# Reading a Protein Surface: Mutations in a Helical Minibinder

The target is a DUF5675 domain-containing protein from Pseudomonadota. Its binding site poses a mixed chemical problem: strands offer a greasy strip of aliphatic and aromatic side chains, while the loops around it carry several acidic residues and an arginine sits at one edge. A binder has to cover the strip and also satisfy the charged and polar groups around it.

Every structure and every binding effect described here is computed; nothing has been measured in a laboratory.

Target sequence: MELTLKRRIFTDESTIGELLSEQGEHVCYVLEDRMREISGKPVSQWKVAGATAIPTGRYRIIWDMSNRFKKETLRLLNVPGYEGIRIHKGNRSKETEGCLLPETAVSEDLVSHSADALERIEKLICPCLAQEEVWITIANETV

Starting binder sequence: NLEEEIKEIAEEAAEEASDKEAYKLLSKQANKLIKKYGIKSKEEARKILMKLMMLLDKIRRKRRQ

A model of the two together, with the target as the first chain:
Amino acid sequence: MELTLKRRIFTDESTIGELLSEQGEHVCYVLEDRMREISGKPVSQWKVAGATAIPTGRYRIIWDMSNRFKKETLRLLNVPGYEGIRIHKGNRSKETEGCLLPETAVSEDLVSHSADALERIEKLICPCLAQEEVWITIANETV
Amino acid sequence: NLEEEIKEIAEEAAEEASDKEAYKLLSKQANKLIKKYGIKSKEEARKILMKLMMLLDKIRRKRRQ
């Protein structure tokens, strides 16, 4: 299974992208820290600790225990310069540290529904993990 | 007020000829809003981004129908 995260909006504070299914259909939005990656430069040259989105690339997703959240969650493997990158509820800004924070809206009031977005991702991925590898490609659409 | 400016910016972005130009405008205007209203919280800044992105997508979906 191949997913795509297309980063769309970039600010000095954070980044928002669109997560697309293998068929190219909208799954949810994803919030990240500020995009600071400089193409062709190692992570150590541009990363600001606790405040930087992970590098673009193709990462494998697994389901395993998170000591931080005290439950199994989705984790990205082999992210350069980072450890413990997960897809989890994004209502807590202090805990992003490069993680992917799913978001969606279900109404015109534009209230964020990170738990609902996370549930969509888990329902999409978890049934497949027993049978195949799941990969996410993260790309900057406008940078 | 902030909520009205968010709506106006999303509508302006939806008038761009391409999605790429729309996202570029949103990125620039989001940074300006954060500065204008003195927003220091990452959580509040992210809410602005979410509102802008969601409004743009809603307007574009309507136009494709």

The 65-residue binder uses two helices. On helix 2, Y23 packs on the target's R8 and T142, L26 covers I9, and S27 hydrogen-bonds to the backbone of F10. On helix 3, L49, M50, M53 and M54 cover the greasy strip around the target's I16 and Y29, while K42 and R46 form salt bridges with its D33. This is the first reference. Each round mutates the current reference.

## Round 1: A30→K, L49→F, M54→Y

Together, A30→K on helix 2 and L49→F and M54→Y on helix 3 are predicted to be strongly deleterious. In the reference, A30 makes only slight contact with the target's T11. L49 packs on T11, S14, T15 and I16, and M54 on Y29, T104, A105 and L110. The mutant cannot be placed reliably, so its new contacts are unknown. Phenylalanine may simply be too bulky for L49's place. The reference stays.

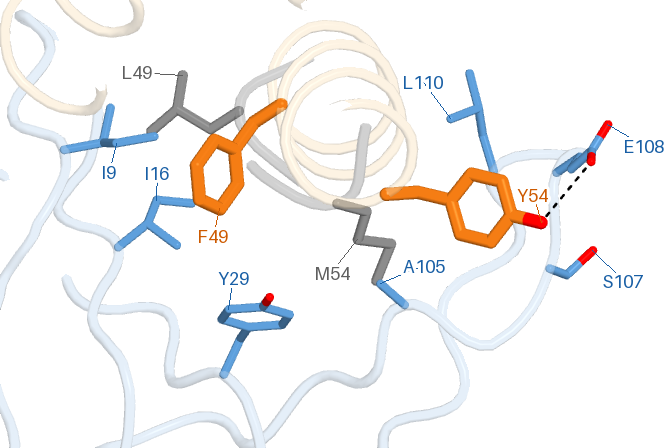
M54→Y and L49→F near target residues I9, I16, Y29, A105 and L110; old side chains are gray, new ones orange and the target's blue. In every panel, a dashed line is a polar contact in that particular model; the text follows the consensus of the predictions, so the two can differ.

## Round 2: L26→R, K42→Y, M54→K

The set L26→R, K42→Y and M54→K is strongly disfavored by the calculation. L26 packs on the target's I9, K42 pairs with its D33, and M54 sits against Y29 and its neighbors. Again no dependable pose emerges. One plausible cost is at 42, where tyrosine has no positive charge to offer D33. The reference is unchanged.

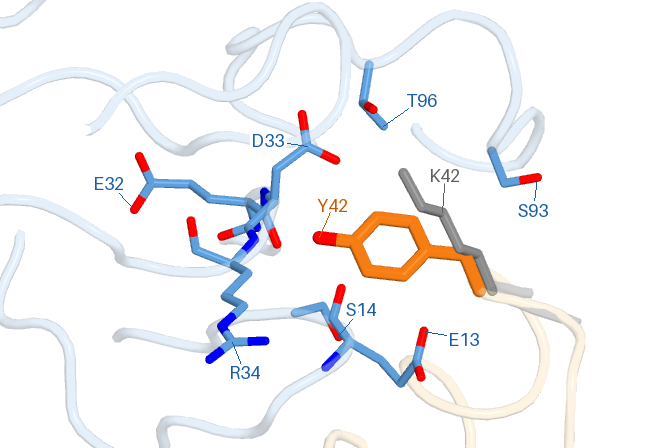
K42→Y near target residues D33, E32 and E13, with the variant laid onto the earlier design's pose.

## Round 3: S27→L, R46→K, R61→G

Combining S27→L, R46→K and R61→G is expected to reduce affinity greatly. S27 bonds to the backbone of the target's F10, R46 packs on L31 and pairs with D33, and R61 only grazes Y29. The mutant's interface cannot be read with confidence. Leucine cannot make serine's hydrogen bond, which may matter here; R46→K at least preserves the charge. We keep the reference.

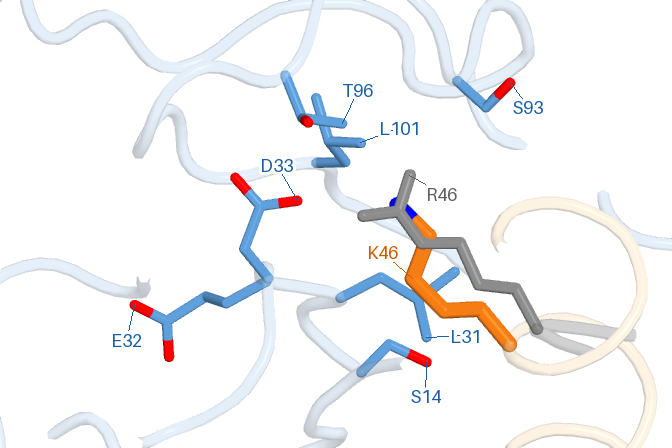
R46→K near target residues L31 and D33, with the variant laid onto the earlier design's pose.

## Round 4: Y23→K, M50→L, R61→Q

With Y23→K, M50→L and R61→Q, the prediction is deleterious, though less severely so than before. K23 still packs on the target's R8 but loses T142. L50 keeps I16, Y29 and E103, giving up L31 for S112, and Q61 has no lasting contact. Elsewhere, K42 gains a hydrogen bond to the backbone of G50 and L49 reaches I9, while the binder's D19 comes near the target's E141, another acid. Repulsion between K23 and R8, both positive, is a likely cost. The reference remains.

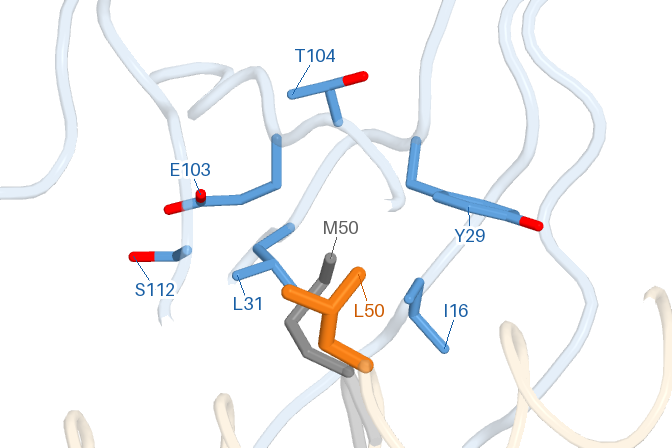
M50→L near target residues I16, Y29, L31, E103 and S112.

## Round 5: Y23→F, S27→Y, M54→L

Y23→F, S27→Y and M54→L as a set are predicted to be strongly deleterious. The first two replace helix 2 residues that touch the target's R8 and T142 (Y23) and the F10 backbone (S27); the third trims M54, which lies against Y29, T104, A105 and L110. The variant has no trustworthy pose. Tyrosine is far larger than serine, so crowding at 27 is one possibility. The reference holds.

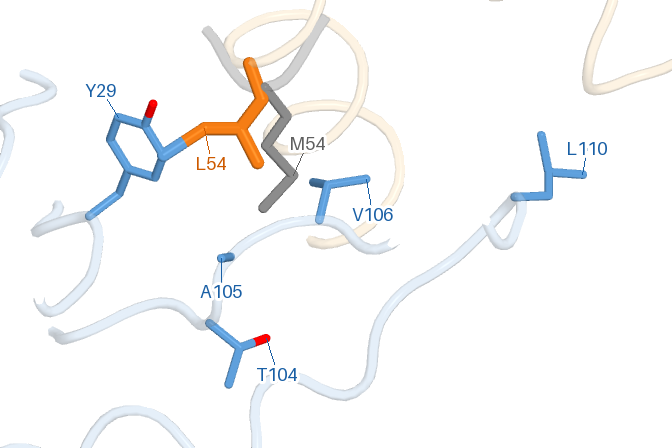
M54→L near target residues Y29, T104, A105, V106 and L110.

## Round 6: Y23→M, L49→F, R61→E

The calculation strongly disfavors Y23→M, L49→F and R61→E in combination. Y23 gives up its aromatic ring beside the target's R8, L49 is enlarged where it meets T11, S14, T15 and I16, and R61, a marginal contact of Y29, reverses its charge. The binding pose is once more uncertain. L49→F also appears in round 1, and excess bulk could again contribute, but neither round isolates it. The reference stands.

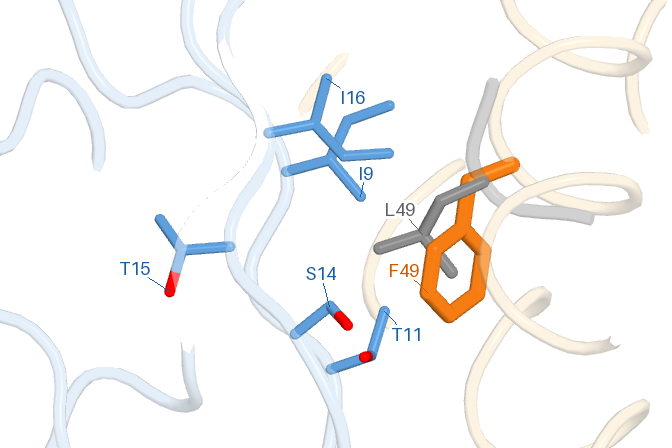
L49→F near target residues I9, T11, S14, T15 and I16.

## Round 7: S27→Q, M54→I, D57→W

S27→Q, M54→I and D57→W together are expected to reduce affinity sharply. On helix 3, D57 hydrogen-bonds to the target's Y29 and packs on it, despite lying near E18, which is also negative. S27 and M54 have the contacts already described. No reliable mutant interface is available. Losing the carboxylate of D57, and with it the bond to Y29, may be part of the cost. There is no new reference.

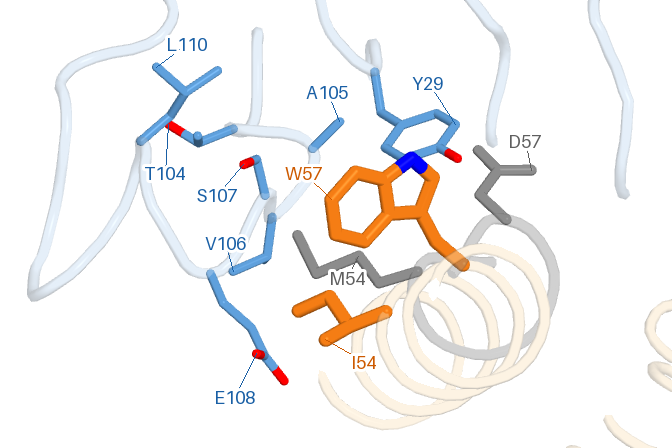
M54→I and D57→W near target residues Y29, T104, A105, V106 and L110.

## Round 8: L26→Y, S27→T, D57→S

The trio L26→Y, S27→T and D57→S is predicted to be strongly deleterious. L26 covers the target's I9, S27 holds the F10 backbone, and D57 bonds to Y29. Threonine retains a hydroxyl, and serine removes the negative charge near E18, so neither change looks obviously harmful. Without a dependable pose, the contacts do not explain the result. The reference carries over.

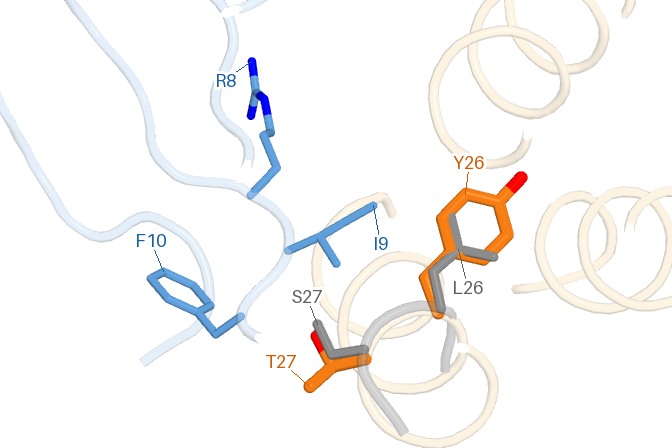
S27→T and L26→Y near target residues R8, I9 and F10.

## Round 9: Y23→F, L49→Y, D57→F

Y23→F, L49→Y and D57→F are, as a group, strongly disfavored, and this time the interface is visible. F23 keeps the target's R8 but loses T142. Y49 gains a hydrogen bond to T11 and drops T15. F57 still packs on Y29 but without the hydrogen bond, which a phenylalanine side chain cannot make; that is a probable cost. A45 also loses E13, and M50 loses I16. The reference persists.

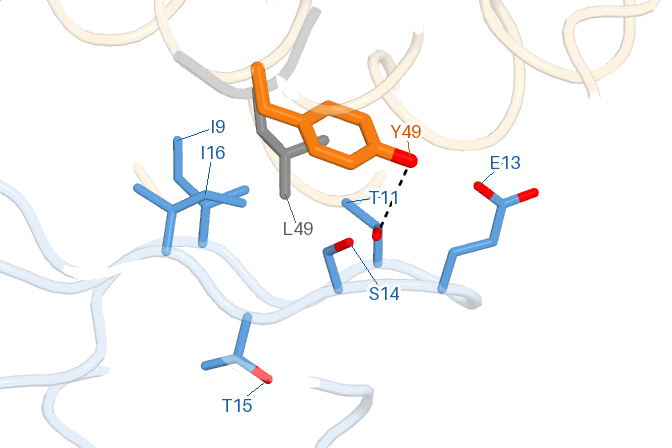
L49→Y near target residues T11, S14, T15 and I16.

## Round 10: L26→A, E43→R, R46→H

Together, L26→A, E43→R and R46→H are expected to enhance affinity greatly. A26 still packs on the target's I9. E43 only brushes N91 and S93, and R43 has no stable contact. H46 keeps L31 but gives up the salt bridge with D33, and M54 loses L110. In exchange, N31 now packs on and hydrogen-bonds to D12, and K35 forms a salt bridge with it. The smaller side chain at 26 may make room for these contacts, though no single mutation is isolated. This variant, with A26, R43 and H46, becomes the reference.

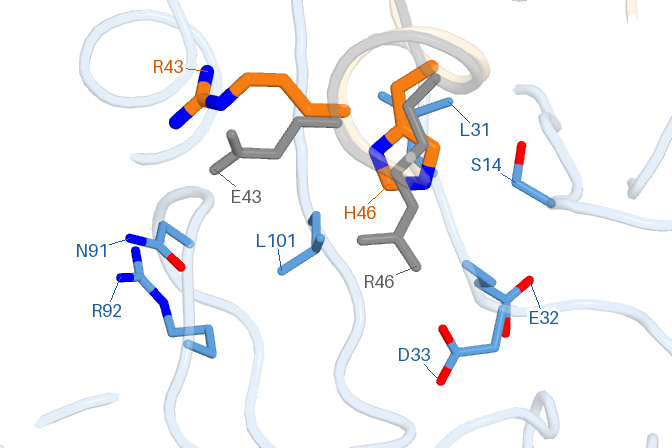
R46→H and E43→R near target residues L31, D33 and N91.

## Round 11: Y23→K, K42→A, K47→R

Y23→K, K42→A and K47→R in concert are predicted to be strongly deleterious. K23 stays on the target's R8 and gains a salt bridge with E18, but Y23's contact with E141 goes. A42 loses D33, and R47 loses L110. The binder shifts: A26 leaves I9, S27 exchanges the F10 backbone for R8, K24 packs on E141, and the binder's K20 nears the target's K6. Alanine cannot replace lysine's charge opposite D33, a likely contributor. The round 10 reference stays.

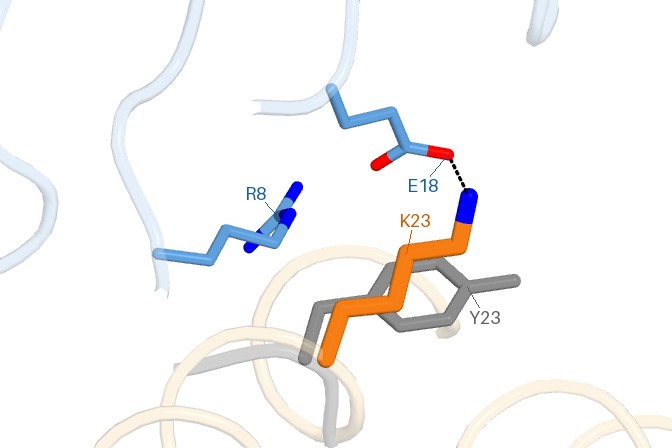
Y23→K near target residues R8 and E18, with the old binder laid onto the new pose.

## Round 12: A26→V, S27→T, K35→I

The calculation strongly disfavors the combination A26→V, S27→T and K35→I. V26 keeps the target's I9, and T27 keeps both its packing on F10 and its bond to that residue's backbone. I35, however, has no charge to pair with D12, which probably hurts. N31 also loses its packing on D12 and one of its two hydrogen bonds there, and L49 loses T15. The reference is retained.

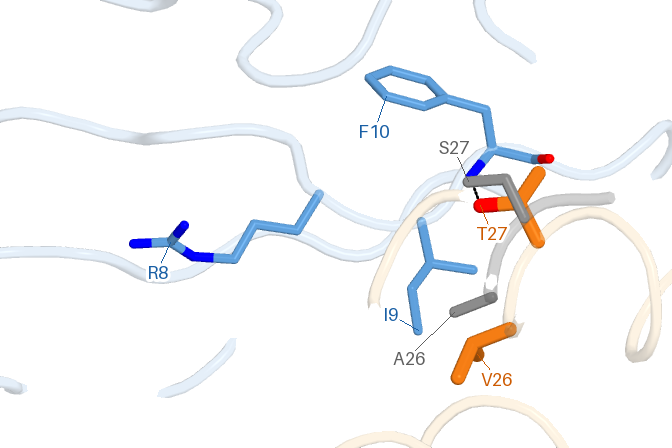
S27→T and A26→V near target residues R8, I9 and F10.

## Round 13: N31→K, A45→Q, L52→W

N31→K, A45→Q and L52→W jointly are expected to reduce affinity by a large margin. K31 keeps the target's T11 but loses D12 entirely. Q45 exchanges packing on E13 for a hydrogen bond, and W52 loses I9, perhaps because tryptophan is much bulkier than leucine. H46 gains a hydrogen bond to S14, while K35 loses D12 and L49 loses T15. The reference survives.

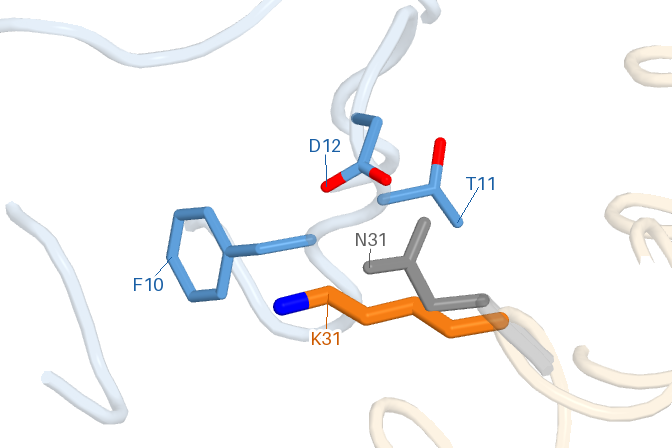
N31→K near target residues F10, T11 and D12.

## Round 14: N31→Y, K42→P, L49→F

As a set, N31→Y, K42→P and L49→F are predicted to be strongly deleterious. Y31 keeps the target's T11 and the D12 backbone bond, but loses its other D12 contacts. F49 covers I9 and T11 while abandoning S14, T15 and I16. P42 loses D33; proline also suits the middle of a helix poorly, a plausible source of trouble. A26 leaves I9 and S27 leaves F10, outweighing D19's new salt bridge with R8 and H46's new contacts with I16 and E103. The reference does not change.

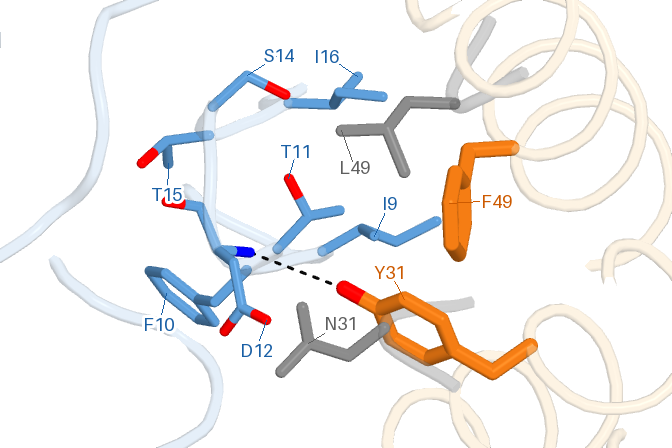
L49→F and N31→Y near target residues I9, T11, D12, S14 and I16.

## Round 15: Y23→N, S27→F, L49→K

Y23→N, S27→F and L49→K together are strongly disfavored by the calculation. They replace the residue beside the target's R8 and E141, the one bonded to the F10 backbone, and the leucine packed on T11, S14, T15 and I16. No pose can be trusted. A charged lysine is a doubtful substitute for a leucine that makes packing contacts. We continue from the same reference.

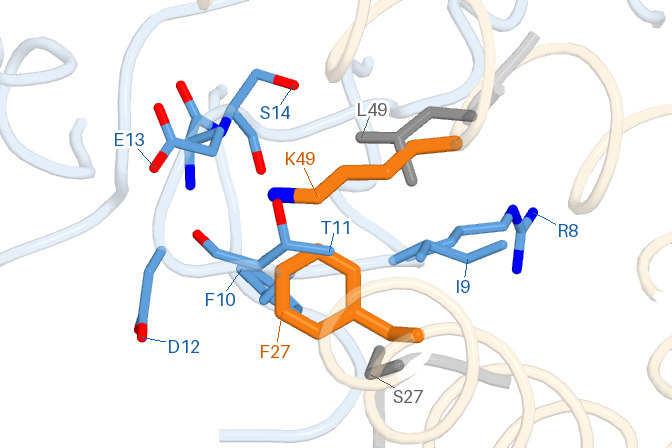
S27→F and L49→K near target residues I9, F10, T11 and S14, with the variant laid onto the earlier design's pose.

## Round 16: S27→L, A45→L, M54→W

The group S27→L, A45→L and M54→W is expected to reduce affinity strongly. W54 keeps the target's Y29 and A105 and adds S107, yet L27 retains only I9: without a hydroxyl it cannot bond to the F10 backbone, a likely loss. L45 leaves E13. The binder shifts, so A26 loses I9 and N31 loses T11 and the D12 backbone, although H46 gains S14. The reference endures.

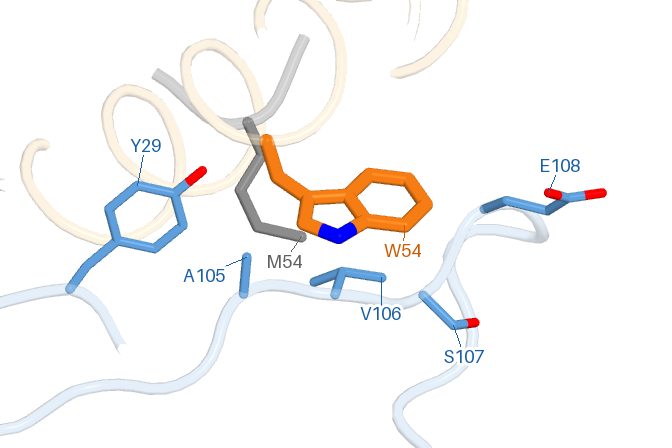
M54→W near target residues Y29, A105, V106 and S107.

## Round 17: A26→F, A45→T, M50→L

A26→F, A45→T and M50→L in combination are predicted to be deleterious, by a plain rather than a large margin. F26 still covers the target's I9, and T45 still meets E13. L50 keeps I16, Y29 and E103, exchanging A105 for L31, and L49 gains I9. But S27 no longer packs on F10, and N31 keeps only its backbone bond to D12. The bulk of F26 may disturb these neighbors. The reference is still that of round 10.

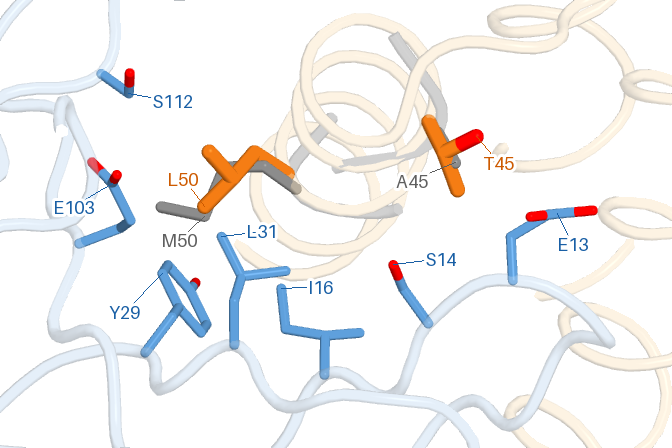
M50→L and A45→T near target residues E13, I16, Y29, L31 and E103.

## Round 18: K20→Q, N31→Q, M50→L

Together, K20→Q, N31→Q and M50→L are predicted to be beneficial, a clear gain but not a large one. Q20 keeps the target's T142. Q31 keeps T11, its packing on D12 and the D12 backbone bond, while its other hydrogen bond moves from D12 to E13, perhaps because glutamine is longer than asparagine. L50 keeps I16, Y29 and E103 and meets V106 instead of A105. I34 gains E13 and H46 bonds to S14, though K35 loses D12. This variant becomes the reference.

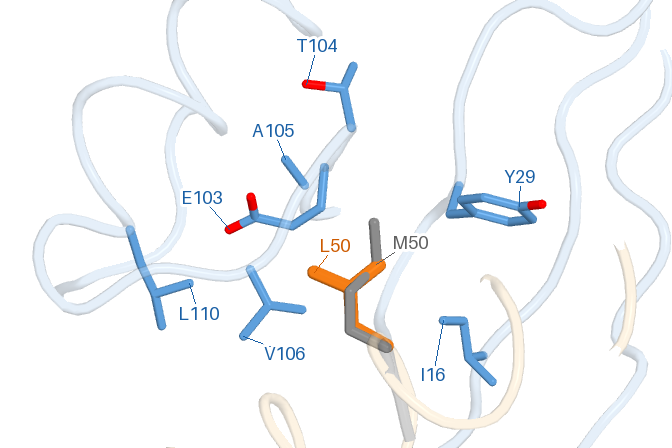
M50→L near target residues I16, Y29, E103, A105 and V106.

## The design after all rounds

The round 18 variant is the overall best, and is predicted to bind far more strongly than the start. It carries K20→Q, L26→A, N31→Q, E43→R, R46→H and M50→L.

Final binder sequence: NLEEEIKEIAEEAAEEASDQEAYKLASKQAQKLIKKYGIKSKREAHKILLKLMMLLDKIRRKRRQ

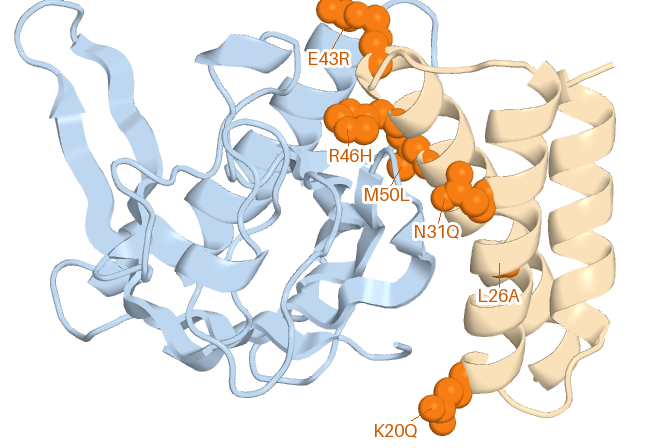
The whole final complex, with the target pale blue, the binder pale orange and the side chains that differ from the start as orange spheres.

## What this target wants from a binder

The predictions favor an aliphatic core on helix 3. L49 is the clearest case: phenylalanine, tyrosine and lysine there all appear only in losing sets. M54 likewise has no successful replacement, whether aromatic, charged or aliphatic. Position 50 accepts leucine, but M50→L loses in two sets and wins in one, so its value depends on its company or is masked by it.

On helix 2, keep a small residue at 26 against the target's I9. Alanine arrives with the large gain, while valine and phenylalanine come with losses. Keep serine at 27 for the F10 backbone; even threonine, which preserves that bond, appears only in losing sets. Keep tyrosine at 23 beside R8. Position 31 wants a polar, uncharged side chain that reaches the D12 and E13 loop: asparagine serves and glutamine comes with a further gain, whereas lysine and tyrosine do not succeed.

For the charged rim, keep lysine at 42 opposite D33 and aspartate at 57 bonded to Y29. Histidine at 46 is acceptable even without the D33 salt bridge.

Avoid extra bulk at 26, 27 and 49, and avoid removing the charge at 42. Since every round changes three residues at once, these remain inferences about positions, not proven effects of single mutations.